The target is a cadherin domain-containing protein from an Oscillospiraceae bacterium.

Target sequence: MNENISPPPETGTGYLVVQVTTANNAIPLANAAVTIRESDGGTVLYELRSGPDGRTDRVGLSAPPRSLSMSPSENRPYALYNIEVRLSDYENAFYQNVPVFDGITAIQQANLRPTPENGSPGDFTLNDGQQFEGEEPKLWRG

Starting minibinder: GRIRRLYVFRYRARDGKIWWARVFSPSEMLEAVRKIEGRPNITEDDVFALIEAGRLQVRMFPYEAN

Co-folded model of the target and the binder:
Amino acid sequence: MNENISPPPETGTGYLVVQVTTANNAIPLANAAVTIRESDGGTVLYELRSGPDGRTDRVGLSAPPRSLSMSPSENRPYALYNIEVRLSDYENAFYQNVPVFDGITAIQQANLRPTPENGSPGDFTLNDGQQFEGEEPKLWRG
Amino acid sequence: GRIRRLYVFRYRARDGKIWWARVFSPSEMLEAVRKIEGRPNITEDDVFALIEAGRLQVRMFPYEAN
């Protein structure tokens, strides 16, 4: 039995698009299978396919309501999801802890590597989801 | 451009409580710290010192504007 999602209730809705590419994001990949799960790793929420532009349909996901983050708050302002991407001739890719915010469309880049000629069919790349970059306020000055 | 930036901070206040905020500019971050501490005279240099001390962490999240 999984623990409940941490308080507060996730009554907001964020959105997610997965962009599937290769060659350092230069080439979109169609027909990739994309599975989106709760961060606990068990519950499948969506099974999607990338289209000709490499993008999946945009899907809705529960997130803490935006109203809880309009001013400073003790509540974490996002929910976390895991994404698996599969396409023939490419290594499987797994992105954990992808943050989703109420009212915002997150884009998870999934740049797949071709399976090496001698690579094992079961190999996959484990990545963290789109991570926030740490920025100091002085970097914002220029 | 279609890509915008959201900054999320996680701040350990003087009383030990952890605060989160979504901010879109350095000035909003400064105002968030001022509100949390109830001290309107906190400066940008004070905020930089909090970052250096590890009490404030700031992360950037790029997103597609609706």

Every structure and outcome here is computed by a prediction model, and nothing is measured.

## Step 1

We begin with p.Met29Leu/p.Tyr63Leu. In the parent, our best design so far, Met29 rests on target Pro137 and Trp140, and Tyr63 on target Ile104. Predicted affinity falls, so we keep the parent. The variant cannot be placed reliably, and either lost side chain could be responsible.

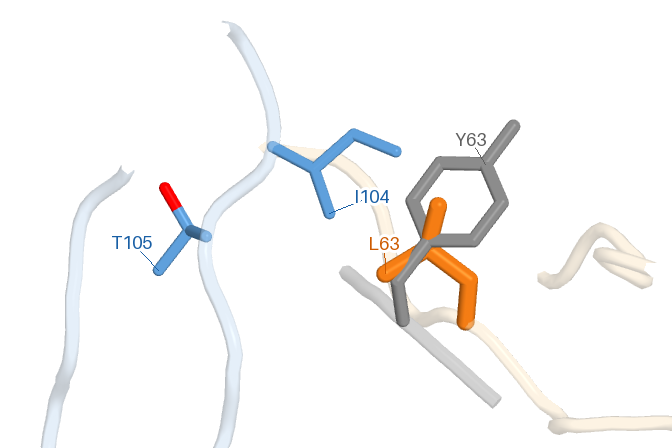
Here p.Tyr63Leu is overlaid on the parent's pose beside target Ile104 and Thr105, with the old side chain gray, the new orange and the target blue. Each close-up shows one of several predicted models, with close polar atoms joined by dashes; the discussion ignores those that don't recur across predictions.

## Step 2

Next is p.Ala32Lys/p.Pro62Phe. Binder Ala32 grazes target Pro72, while Pro62 lies against target Gln130. This binder is probably no different in strength from the parent, which stays. The pose shifts, Lys32 brushes target Ser69, and the Phe62 backbone hydrogen-bonds to target Gln130. Gains and losses seem to cancel.

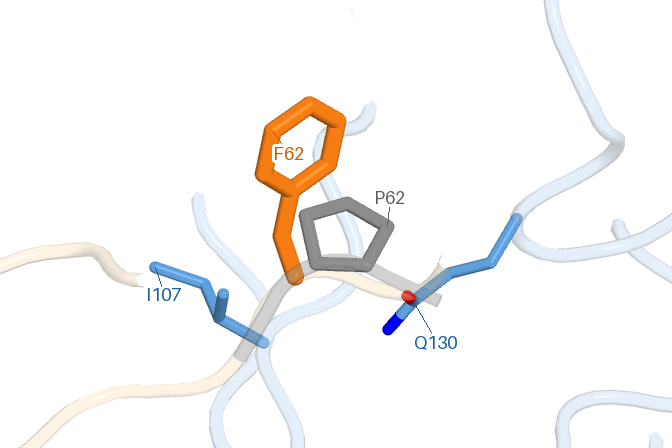
We see p.Pro62Phe with target Ile107 and Gln130.

## Step 3

Now take p.Pro26Glu/p.Ile51Asn, in the binder's helices, where Pro26 meets target Trp140 and Ile51 meets target Pro137. Modelled binding is about the same, and neither change is kept. Glu26 still reaches the tryptophan, while Asn51 hardly touches the proline. Both positions appear to tolerate polar side chains.

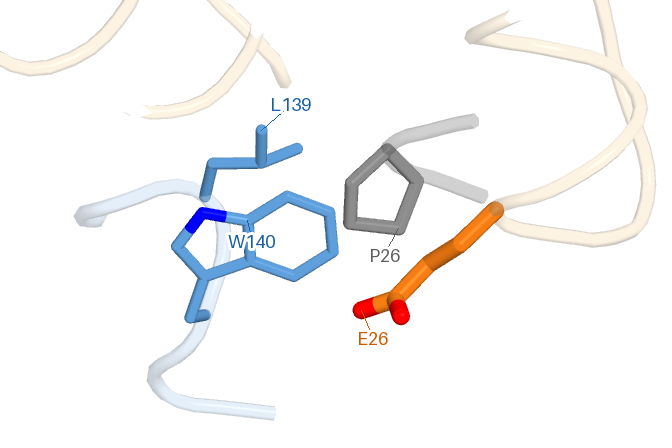
This is p.Pro26Glu beside target Leu139 and Trp140.

## Step 4

With p.Ser25Phe/p.Phe48Trp, we alter a loop serine that has no stable target contact and a phenylalanine lying against target Arg141. Predicted engagement is comparable, so the parent stands. Phe25 finds no steady partner and Trp48 meets the same arginine, so the extra bulk apparently adds little.

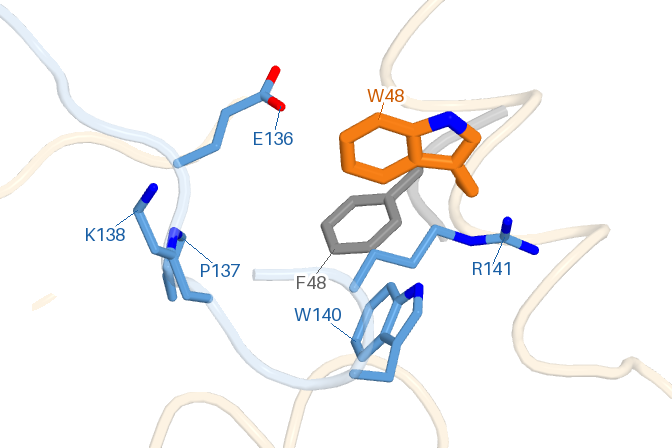
Here is p.Phe48Trp near target Pro137, Trp140 and Arg141.

## Step 5

In the binder's third strand we have p.Gln57Glu/p.Glu64Leu. Gln57 has no lasting contact, while Glu64 forms a salt bridge with target Arg55 and touches target Ile107. This sequence is predicted to bind more tightly and becomes the parent.

Leu64 nestles against target Val17, Thr105 and Ile107, and pairs its backbone with that threonine's. Covering these largely nonpolar side chains may be worth more than the salt bridge. Glu57 remains unengaged, though the two changes are not tested separately.

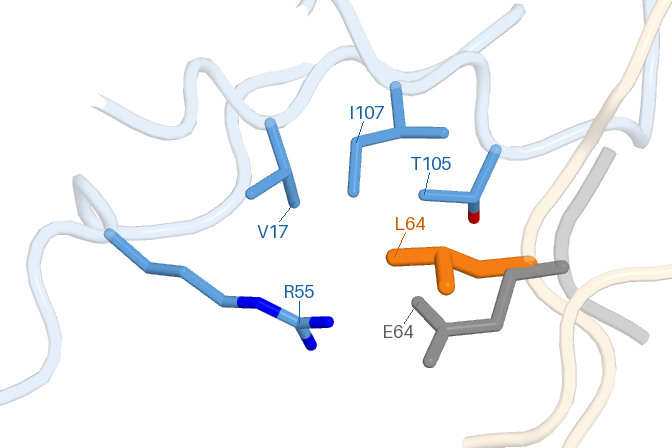
We see p.Glu64Leu among target Val17, Arg55, Thr105 and Ile107.

## Step 6

Consider p.Arg59Leu/p.Met60Arg. Both old residues touch target Glu133, and Arg59 also touches target Phe132. Computationally, the variant binds comparably, and we set it aside. Leu59 only skims target Tyr78, but Arg60 gains packing and a backbone hydrogen bond with target Phe132, which may compensate.

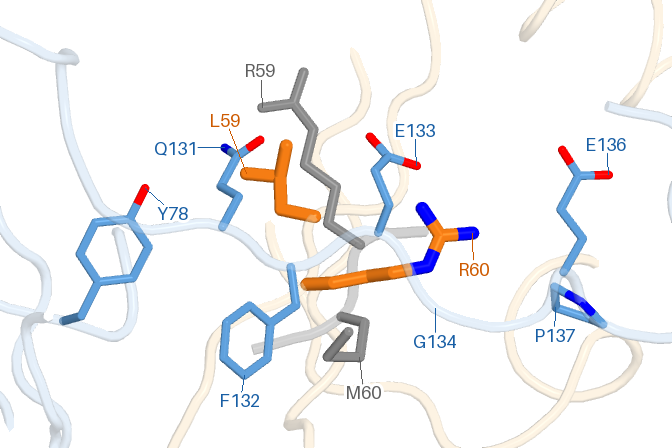
This is p.Arg59Leu/p.Met60Arg near target Tyr78, Phe132 and Glu133.

## Step 7

Now comes p.Pro62Gln, at a proline that lightly brushes target Ile107, Gln130 and Glu133. The prediction is a loss of affinity, so the parent stays. The binder shifts, leaving Gln62 just grazing target Phe132. In this setting, it may give up proline's rigidity for little in return.

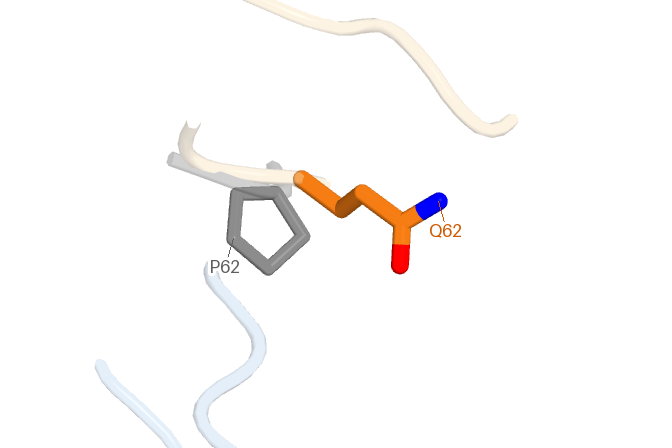
Here is p.Pro62Gln, with the parent overlaid on the new pose.

## Step 8

Our next pair is p.Pro26Gln/p.Arg59Lys. Binder Pro26 sits on target Trp140, and Arg59 on target Phe132 and Glu133. We expect this binder to be about as strong as the parent, which we retain. Gln26 keeps the tryptophan contact and Lys59 makes only glancing ones, suggesting neither original side chain is essential here.

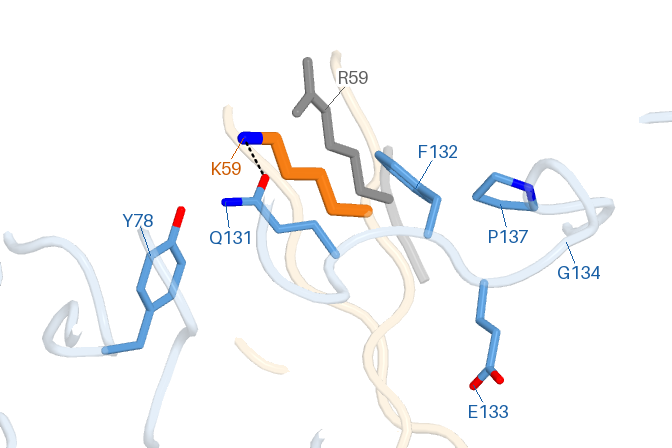
We see p.Arg59Lys near target Phe132, Glu133 and Pro137.

## Step 9

What about p.Trp19Val/p.Phe61Pro? Binder Trp19 covers target Pro72, and Phe61 covers target Pro99, Phe101 and Ala106. Predicted binding is far weaker, and we discard both changes. No dependable pose emerges. Two aromatic contacts are removed, and proline, lacking a backbone NH, may also disrupt the strand.

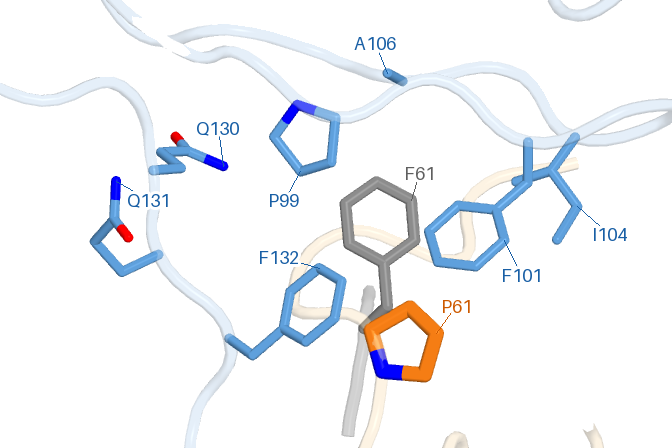
This is p.Phe61Pro with target Pro99, Phe101 and Ala106.

## Step 10

With p.Phe61Met, we replace that same ring on target Pro99, Phe101 and Ala106. Modelled engagement improves greatly, giving us a new parent. Met61 keeps those partners, while binder Tyr7 gains target Trp140 and binder Val8 gains target Tyr78. A flexible hydrophobic chain plausibly fits this patch better than a rigid ring, letting the binder settle.

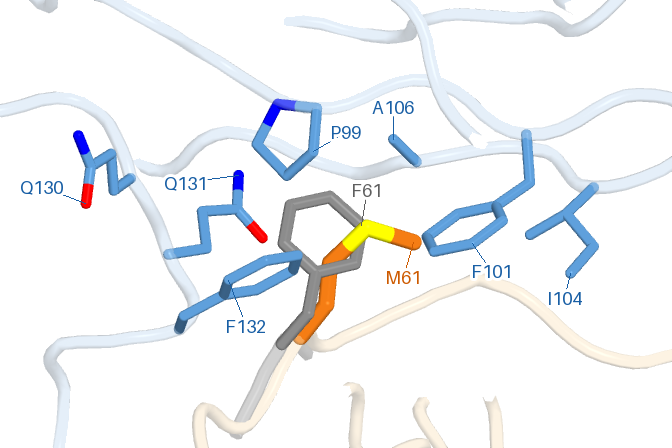
Here is p.Phe61Met against target Pro99, Phe101 and Ala106.

## Step 11

In the first strand, p.Tyr7Asp replaces a tyrosine that leans on target Trp140 and hydrogen-bonds to it. The sequence is predicted to bind far more loosely and is dropped. Its placement is uncertain. Short, charged aspartate probably cannot replace the ring, and it generally suits strands poorly.

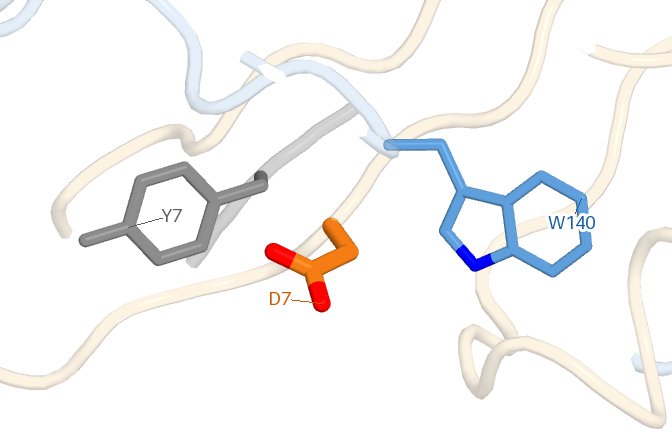
We see p.Tyr7Asp beside target Trp140.

## Step 12

In the second strand we have p.Ile18Met/p.Val23Asp. Ile18 skims target Ser73 and Glu74, and Val23 skims target Trp140. Computationally, binding compares very unfavorably with the parent, which stays. Met18 keeps the same faint contacts, while Asp23 forms a salt bridge with target Arg66. Binder Leu6, Tyr7 and Val8 each lose packing, which may outweigh that bridge.

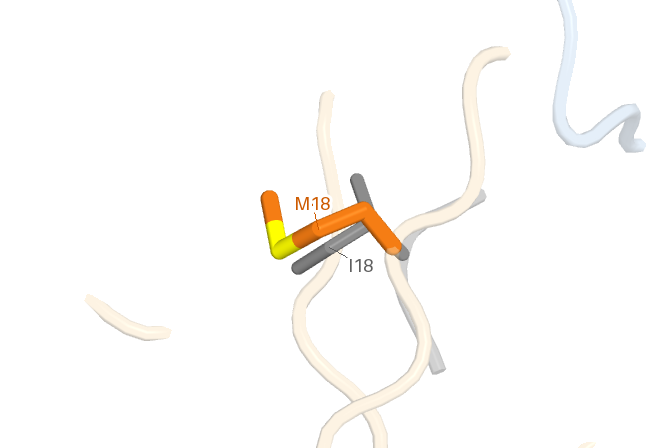
This is p.Ile18Met, with no target residue near enough to draw.

## Step 13

Next comes p.Ile51Arg/p.Pro62Gln. In this parent, Ile51 touches target Leu139 and Pro62 touches target Ile107. Predicted affinity rises, and we carry both changes forward.

Arg51 makes a salt bridge with target Glu136 and a hydrogen bond to the backbone of target Pro137. The Gln62 backbone bonds to target Gln130 and pairs with the backbone of target Ile107. Recall that this glutamine hurt in step 7. Its value seems to depend on context, perhaps on binder Met61 or Arg51.

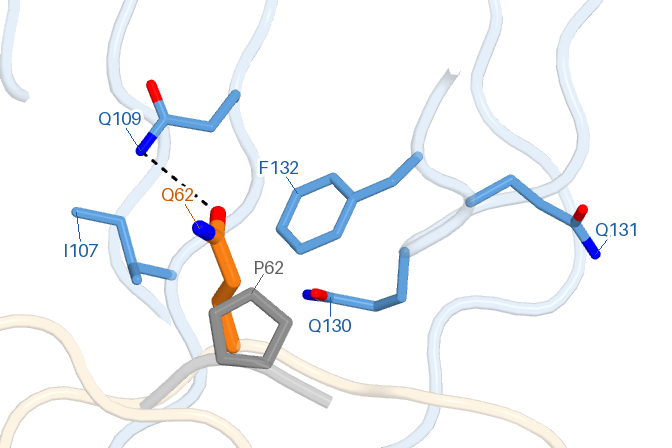
Here is p.Pro62Gln near target Ile107, Gln109 and Gln130.

## Step 14

Take p.Leu6Phe/p.Met60Glu. Binder Leu6 lies on target Phe101 and Ile104, and Met60 on target Phe132. The variant is expected to be a much weaker binder, so we keep the parent. Phe6 retains its partners, but Glu60 leaves the phenylalanine and binder Met61 loses target Ala106. Either crowding or the new charge could be responsible.

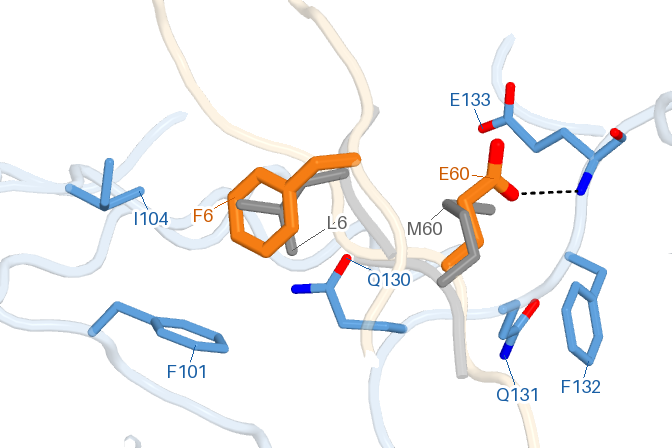
We see p.Leu6Phe/p.Met60Glu with target Phe101, Ile104 and Phe132.

## Step 15

Now p.Met60Val/p.Tyr63Arg replaces the methionine on target Phe132 and the tyrosine on target Ile104. Computed binding is far weaker, and neither is kept. There is no trustworthy pose to inspect. As in step 1, losing binder Tyr63 is a suspect, but neither step isolates it.

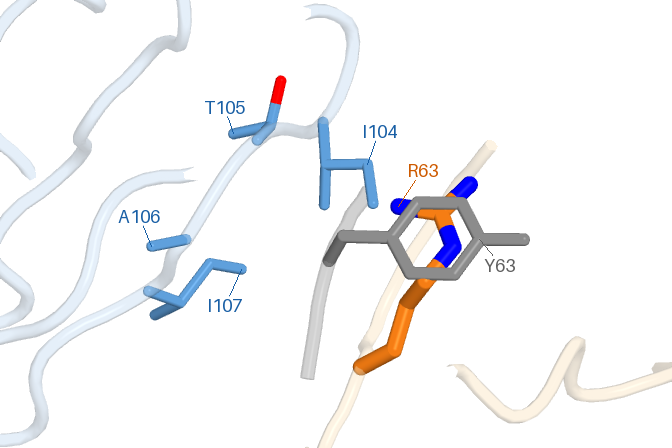
This is p.Tyr63Arg beside target Ile104 through Ile107.

## Step 16

Here p.Met60Glu comes alone, again replacing the methionine on target Phe132. Predicted engagement is comparable, and the parent remains. Glu60 merely brushes target Gln130, so the methionine's packing looks dispensable. That points to p.Leu6Phe as the trouble in step 14, probably through excess bulk.

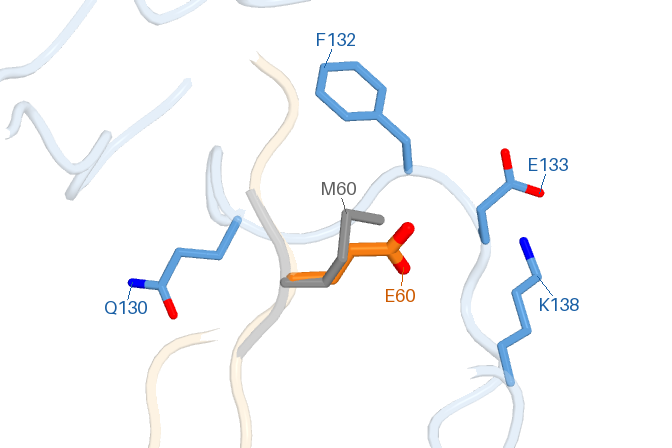
Here is p.Met60Glu near target Gln130, Phe132 and Glu133.

## Step 17

With p.Ile18Val, we shorten a side chain that scarcely reaches target Ser73 and Glu74. The sequence binds about as tightly in the model, and we leave it behind. Val18 makes the same light contacts, so the missing carbon seems to matter little.

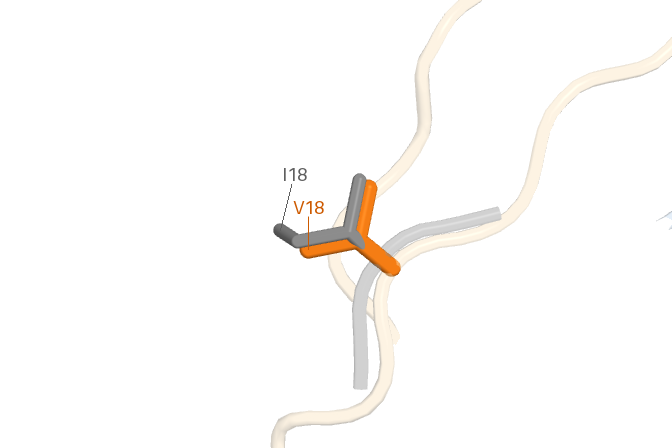
We see p.Ile18Val, with no target residue close enough to show.

## Step 18

Consider p.Ile18Ala/p.Leu64Asn. Binder Ile18 grazes target Ser73 and Glu74, while Leu64 holds target Val17, Thr105 and Ile107. Computationally, the variant binds far less favorably and is rejected. It finds no reliable pose. Polar asparagine probably suits the leucine's patch poorly, although alanine might also weaken the second strand.

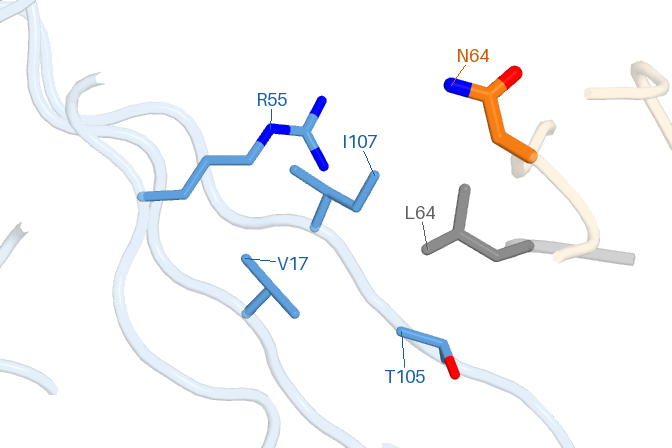
This is p.Leu64Asn among target Val17, Arg55, Thr105 and Ile107.

## Step 19

We turn to p.Arg59Tyr/p.Met61Ser. Binder Arg59 touches target Pro99 and hydrogen-bonds to the backbones of target Asn97 and Gly129. Binder Met61 contacts target Pro99, Phe101, Ala106 and Gln130. Predicted affinity drops, and the parent stands. Tyr59 rests on target Phe132 instead, and Ser61 reaches only target Phe101. Lost hydrogen bonds and an underfilled patch may both contribute.

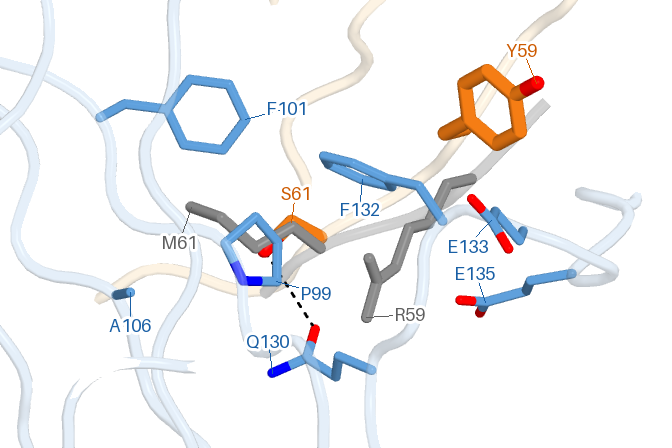
Here is p.Arg59Tyr/p.Met61Ser near target Pro99, Phe101, Ala106 and Phe132.

## What this target wants

Our best design comes from step 13 and carries p.Ile51Arg/p.Gln57Glu/p.Phe61Met/p.Pro62Gln/p.Glu64Leu. It is predicted to bind far better than the start, with a confidently modelled interface.

Final sequence: GRIRRLYVFRYRARDGKIWWARVFSPSEMLEAVRKIEGRPNITEDDVFALREAGRLEVRMMQYLAN

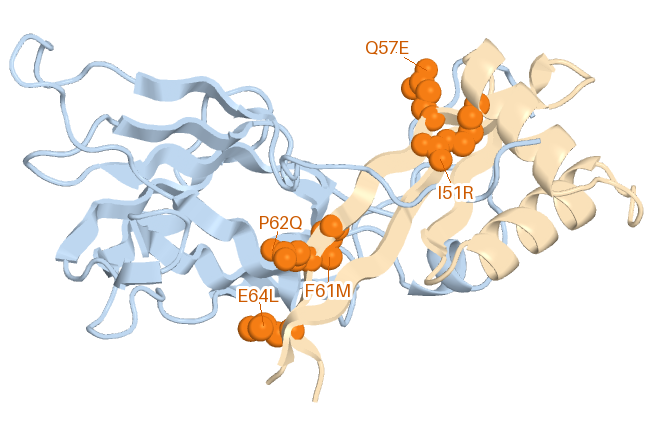
The whole complex shows the target in pale blue, the binder in pale orange and the changed side chains as orange spheres.

The predictions favor a binder whose third strand lays well-fitted hydrophobic side chains on the target. The clearest case is flexible Met61 on target Pro99, Phe101 and Ala106. Paired changes also support Leu64 on target Val17, Thr105 and Ile107, and Tyr63 on target Ile104. Binder Arg51 and Gln62 are favored together, adding a salt bridge and backbone pairing.

In the binder's first strand, the predictions prefer leucine to phenylalanine at position 6, and tyrosine to aspartate at 7. Binder Trp19 and Trp20 cover the target loop from Pro72 to Tyr78, though neither is tested alone, while binder positions 26 and 60 tolerate polar replacements.

With the caution that these changes come in pairs, the predictions argue against proline or serine at binder position 61, asparagine at 64 and aspartate at 23, where a new salt bridge does not appear to repay lost packing.